Interviewer: The starting design is an antibody Fv against the bacterial thiamine biosynthesis protein ThiS.

Target: MIIYLNGEEHQIEAGTSLTTLVSGLVADPRGVAIERNRIIVMKSQWDQTILADGDQLEFVQFVGGG

Starting design: VH: QVQLQQPGAELVKPGASVKLSCKASGYDFIYDSMHWVKQRPGRGLEWIGRISPFFNLVAYNEKFKSKATLTVDKPSSTAYMALSSLTSADSAVYYCARQARRHRGALDYWGQGTTLTVSS VL: QAVVTQESALTTSPGETVTLTCRSSTGAVTERNLANWVQEKPDHLFTGLIGGTNERMPGVPARFSGSLIGDKAALTITGGQTEDEAIYFCALSQNGQRVFGGGTKLTVL

Predicted starting complex, target first:
Amino acid sequence: MIIYLNGEEHQIEAGTSLTTLVSGLVADPRGVAIERNRIIVMKSQWDQTILADGDQLEFVQFVGGG
Amino acid sequence: QVQLQQPGAELVKPGASVKLSCKASGYDFIYDSMHWVKQRPGRGLEWIGRISPFFNLVAYNEKFKSKATLTVDKPSSTAYMALSSLTSADSAVYYCARQARRHRGALDYWGQGTTLTVSS
Amino acid sequence: QAVVTQESALTTSPGETVTLTCRSSTGAVTERNLANWVQEKPDHLFTGLIGGTNERMPGVPARFSGSLIGDKAALTITGGQTEDEAIYFCALSQNGQRVFGGGTKLTVL
């Protein structure tokens, strides 16, 4: 199925969780924030968030204190 | 305001390599993909590939995968395309174009292009 | 790889509505193809107009709209202006690849 990572098409297996996706895409997930369809998904919800076809995901990563 | 700055021209000899640059400003460079496009007179536009700085993901048009190499330098907000084993068929205008993270597949801002001439 | 076909040239007049089309050799154009419309004006000035079939980019005049019509993607200019004289390219996404059409030269007389 197809999802959109920061606007770009990405193919994934059906039943993929956000946790699985992040572990394959980001080596160091510290400070990563994710919006799914314009709604923030808290890290505690990633394991239980199963991606759907057409999901628009926006990733940003905050670095610790400036 | 978003700007993509490219050198206007490059002149190189057949068989050589060249590294074309695209310096981005006016947005957060790492979250948007950068695309590269070739234009030759009478041949329209050809998509070369894209690079996503945040994910370190690169995708190429199969036609260009042995010709082009896409990289970025995150500190300088600069995208690069290296072209190898140059021939006269590589003479063209090459553009960088941004795909913003909040817009599916849209190439919203373009550089003015670099005219590459491969001549003996 | 798909071939993307556009009208080579169209002529319109100020105030008129004109529709440009974008066809794929591999089948009907759908929303998954993320039809993308780009305007080229003289001296290699490229501006993105539409992405995701129908999403107008910020700052693009409301007279530009994108849609699917039958098996094709379409760019409609409602009430065209003389400054809309340009070359318009569509691009379609398929399997992570992008394919540009040959471009439509729009003349506004």

How does it sit?

Designer: All structures and binding effects here are computed, not measured. Numbering is sequential along each chain; binder residues carry VH or VL, and the rest are the target's.

VH Ser33, His35 and Arg50 surround Glu8 on a target strand, while VH Arg101 and Gly105 pair backbones with neighbouring Gly7. VH Tyr31, Phe54 and Phe55 cover a hydrophobic patch around Phe59.

Interviewer: Which binds more tightly, VH S33R or the starting design?

Designer: The starting design, by a large predicted margin, so it remains the incumbent, our running best. The serine in CDR-H1 rests against Glu8. Arginine offers a complementary charge, but the variant cannot be placed reliably, perhaps for lack of room.

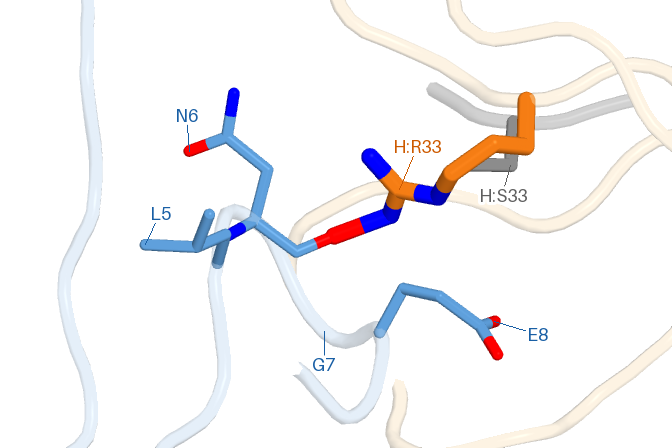
VH S33R near target Leu5 to Glu8, with the old side chain gray, the new orange and the target blue. Throughout, dashed lines are the polar contacts of just the one model drawn; the text counts only contacts that most of the models share.

Interviewer: Is binding impaired by VH R104P?

Designer: No, predicted binding is enhanced, and this becomes the incumbent. Proline keeps arginine's contacts with Tyr4 and Gln56 and adds Gly7. Its compact ring may fit better and steady CDR-H3. VH Ser33 also gains a hydrogen bond to Glu8.

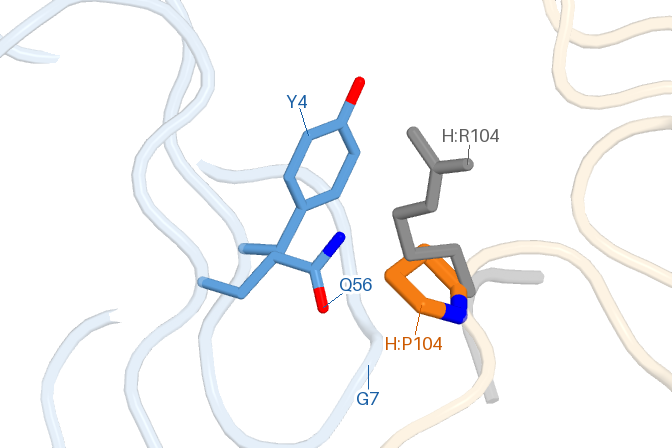
VH R104P with target Tyr4, Gly7 and Gln56.

Interviewer: Does VH P104R/VL G96M hurt binding?

Designer: Yes, it is predicted to. The restored arginine reaches only Gln56. In CDR-L3, methionine lies against Glu9 and His10 but loses glycine's backbone hydrogen bond to Glu9. Either mutation could be responsible.

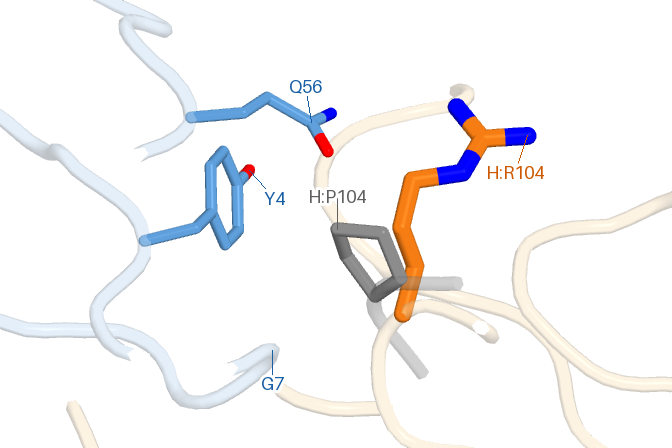
VH P104R with target Tyr4, Gly7 and Gln56.

Interviewer: Is binding better after VH S52N/P104F, or not?

Designer: It is predicted to be far worse. Asparagine in CDR-H2 loses serine's faint contact with Glu8, and phenylalanine leaves Tyr4 and Gly7. The VH His35 hydrogen bond to Glu8 also goes, suggesting that the added bulk disturbs the fit.

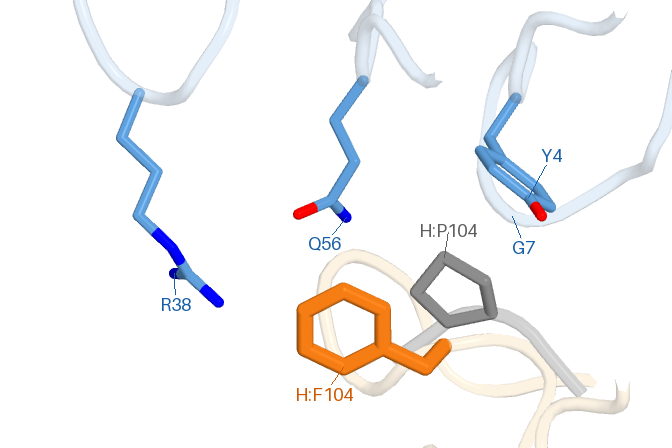
VH P104F with target Tyr4, Gly7, Arg38 and Gln56.

Interviewer: Can VH Y31H/H103Y be regarded as beneficial?

Designer: Yes, modelled binding improves, and both are carried forward. Histidine preserves tyrosine's contact with Val60 and hydrogen bonds with Asn6 and Gln61. VH position 103 grazes Gln56 instead of Arg38. Elsewhere, VH Phe54 gains Val26, and VH Arg101 trades Glu58 for Val60. Neither mutation can be credited alone.

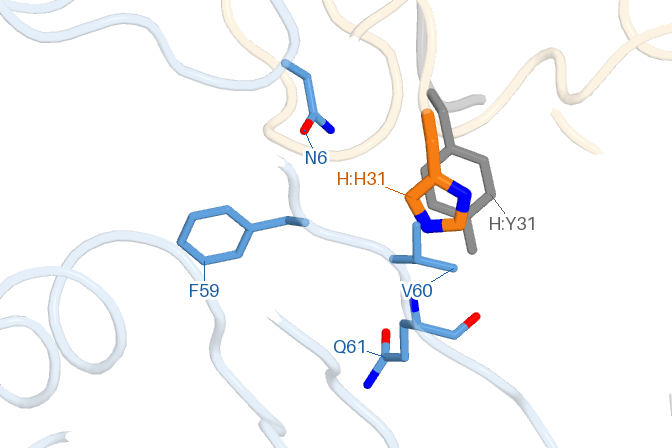
VH Y31H with target Asn6, Phe59, Val60 and Gln61.

Interviewer: How does VH S33E/VL R32L affect recognition?

Designer: Predicted recognition suffers greatly, and no dependable binding arrangement emerges. Glutamate would put negative charge beside Glu8, while leucine in CDR-L1 cannot keep arginine's salt bridge to Asp53. Both plausibly cost something.

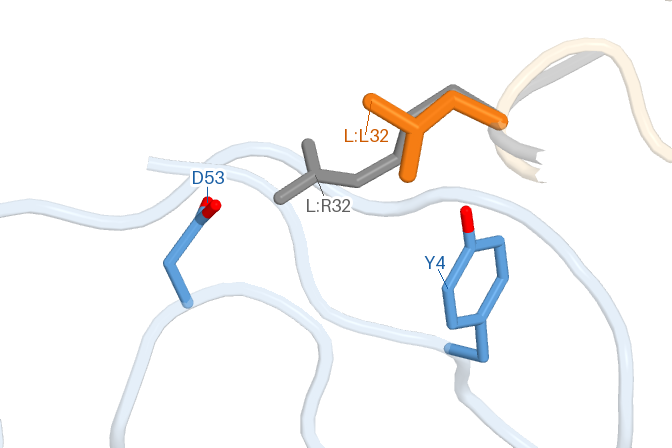
VL R32L, laid onto the earlier design's pose, with target Tyr4 and Asp53.

Interviewer: Compare VH L57Y/VL L34V with the incumbent: which binds more tightly?

Designer: The incumbent, by far, in the prediction. Tyrosine settles against His10, which leucine only brushes, and valine still meets Tyr4. VH Ser33 loses its hydrogen bond to Glu8 and VH Arg101 exchanges packing for polar contacts, but nothing clearly explains so large a drop.

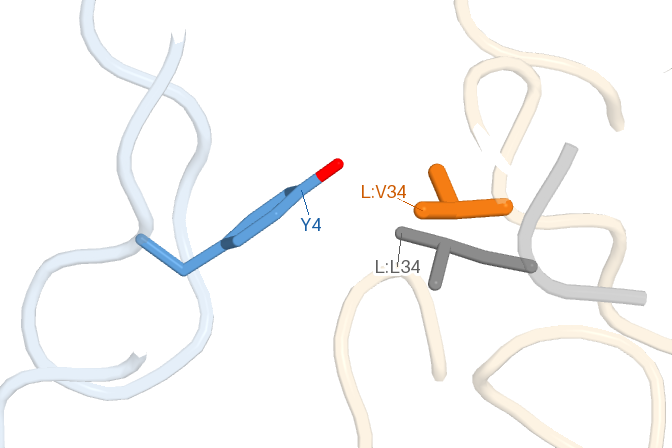
VL L34V with target Tyr4.

Interviewer: Is binding impaired by VH H31N/F54W?

Designer: Yes, modelled binding is severely impaired. Tryptophan extends phenylalanine's reach to Val32 and Val60, but asparagine gives up Val60 and the hydrogen bond to the Gln61 backbone. Wider hydrophobic coverage apparently fails to compensate, or itself strains the fit.

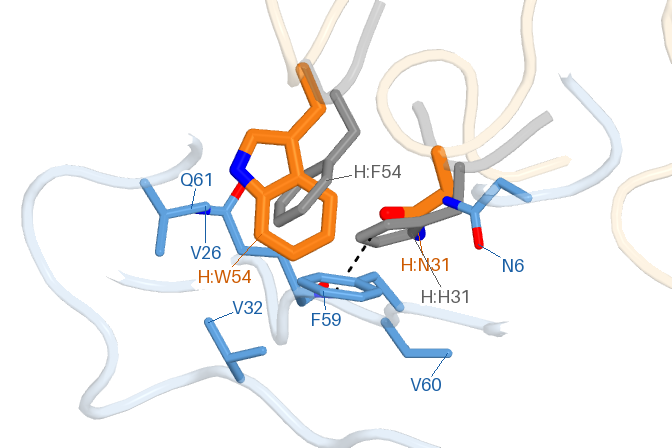
VH H31N/F54W with target Asn6, Val26, Val32 and Phe59 to Gln61.

Interviewer: Does VH H31R alone hurt binding?

Designer: Yes, predicted binding falls sharply. Arginine retains Asn6 and Val60 but loses the hydrogen bond to Gln61. Tyrosine and histidine both make that bond, so a ring bearing a donor probably suits this spot.

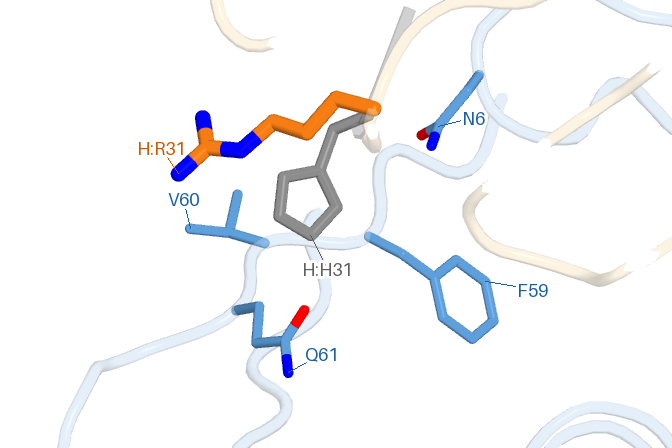
VH H31R with target Asn6, Phe59, Val60 and Gln61.

Interviewer: Is binding better after VH R101L/G105N?

Designer: No, it is computed to be much worse, and the complex is uncertain. In the incumbent, the arginine lies against Asn6 and Val60 and pairs backbones with Gly7, which the glycine skims. Leucine may lack the reach, or asparagine may crowd the loop.

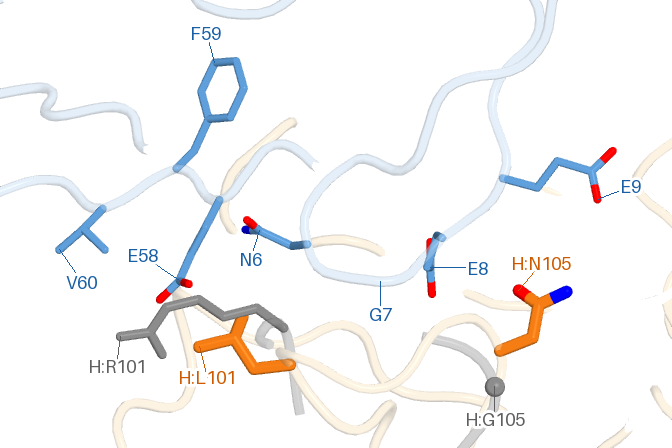
VH R101L/G105N with target Asn6 to Glu9 and Glu58 to Val60.

Interviewer: Is VH P104S/VL L34W beneficial for engaging the target?

Designer: No, it is predicted to be strongly detrimental. Tryptophan adds a hydrogen bond to Tyr4, but serine holds none of proline's contacts. Hydrogen bonds to Asn6, Gly7 and Glu8 disappear elsewhere, suggesting a looser hold on that whole stretch.

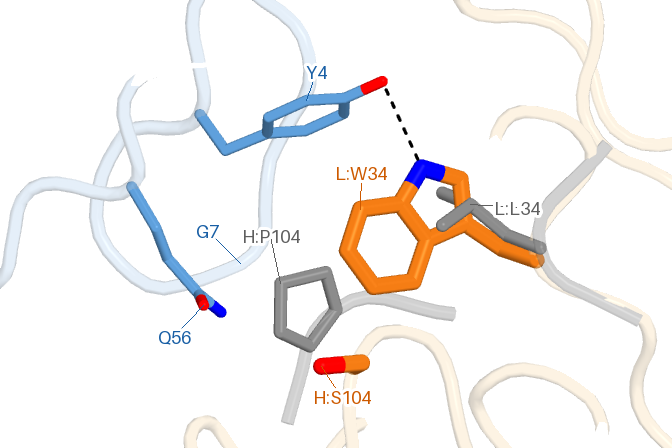
VH P104S/VL L34W with target Tyr4, Gly7 and Gln56.

Interviewer: What does VH L57Q/R101F do to recognition?

Designer: Modelled recognition suffers badly, with no trustworthy placement. The leucine only skirts His10 and Leu25, so replacing the central arginine with a rigid ring is the likelier cause, though it is not isolated.

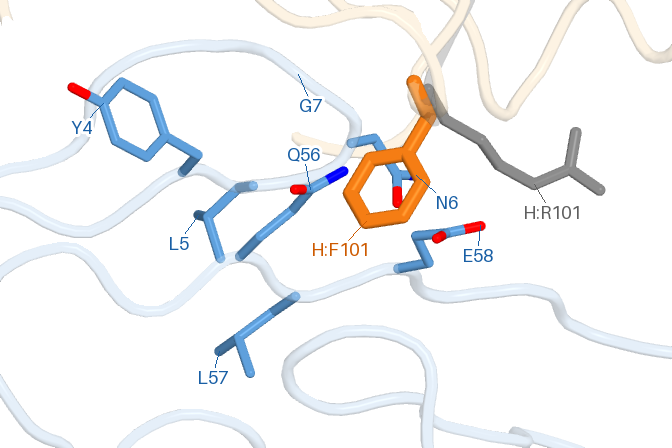
VH R101F, laid onto the earlier design's pose, with target Tyr4 to Gly7 and Gln56 to Glu58.

Interviewer: Which binds more tightly, VH S33T/Y103R or the incumbent?

Designer: The incumbent is expected to. Threonine still touches Glu8 but loses the hydrogen bond, perhaps because its methyl group turns the hydroxyl away. Arginine finds no lasting partner where tyrosine grazes Gln56. A salt bridge from VL Glu55 to target Arg38 also goes.

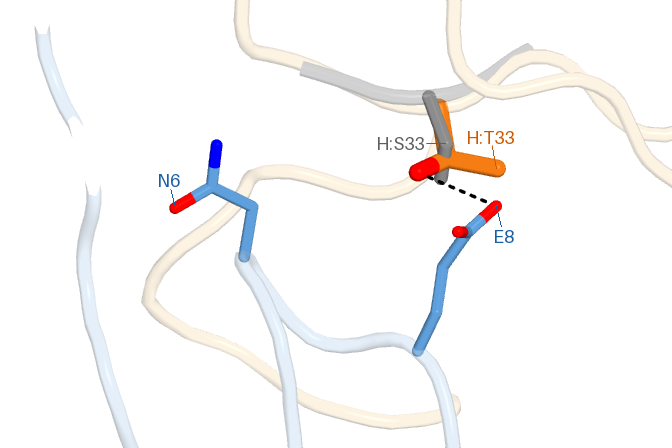
VH S33T with target Asn6 and Glu8.

Interviewer: Is binding impaired by VL E55P?

Designer: No, predicted binding is preserved, and the incumbent stays. Proline removes that CDR-L2 salt bridge to Arg38, while VH Arg101 regains one with Glu58. The lost bridge seems dispensable, or is offset.

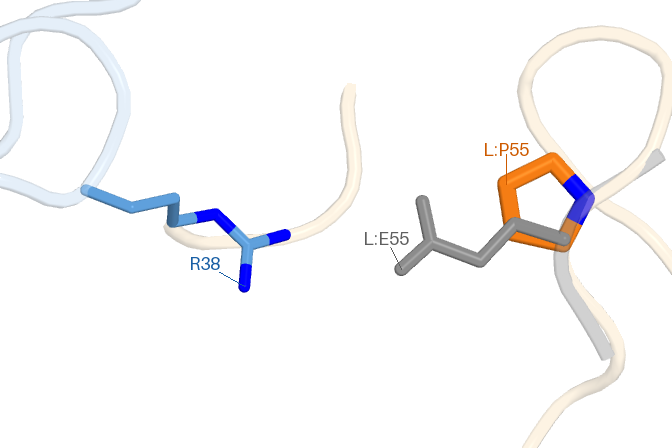
VL E55P with target Arg38.

Interviewer: Does VH Q99V/VL G96Q hurt binding?

Designer: No, it is predicted to help, and both are kept. Valine sits against Gly7, where the old glutamine makes only glancing contact. The new VL glutamine turns a faint touch on Glu9 into packing and a backbone hydrogen bond. VH Gly105 pairs with Gly7 again, and VH Arg101 bridges to Glu58. Either mutation may contribute.

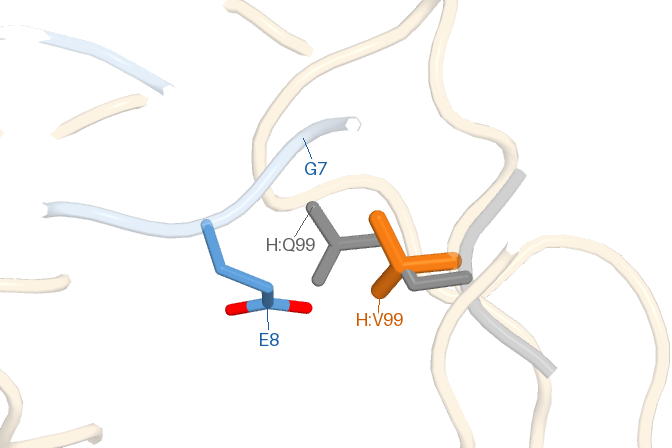
VH Q99V with target Gly7 and Glu8.

Interviewer: Which design is best overall?

Designer: VH Y31H/Q99V/H103Y/R104P with VL G96Q, predicted to bind far better than the start, with a confidently modelled interface.

Final design: VH: QVQLQQPGAELVKPGASVKLSCKASGYDFIHDSMHWVKQRPGRGLEWIGRISPFFNLVAYNEKFKSKATLTVDKPSSTAYMALSSLTSADSAVYYCARVARRYPGALDYWGQGTTLTVSS VL: QAVVTQESALTTSPGETVTLTCRSSTGAVTERNLANWVQEKPDHLFTGLIGGTNERMPGVPARFSGSLIGDKAALTITGGQTEDEAIYFCALSQNQQRVFGGGTKLTVL

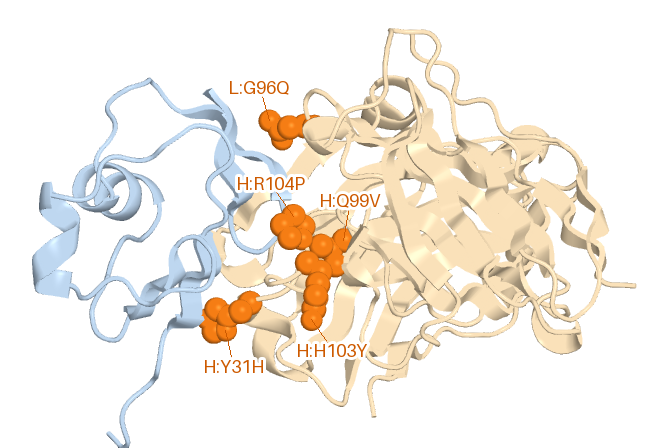
The final complex, with the target pale blue, the binder pale orange and side chains that differ from the start as orange spheres.

Interviewer: What does this target want from a binder?

Designer: The predictions favor a close fit along target Asn6 to Glu9. That means small VH Ser33, hydrogen-bonding VH His35 and positive VH Arg50 around Glu8, with VH Arg101 and Gly105 pairing backbones with Gly7. Compact VH Pro104 covers Tyr4 and Gly7, and VH Val99 and VL Gln96 help as a pair. Around Phe59, they favor aromatic VH Phe54 and Phe55, plus a hydrogen-bonding ring at VH position 31.

They argue against enlarging VH Ser33, putting arginine or asparagine at VH position 31, and replacing VH Pro104 or Arg101, though much of that evidence comes from paired mutations. Salt bridges alone are a poor guide: the one from VH Arg101 to Glu58 appears in better and worse variants alike.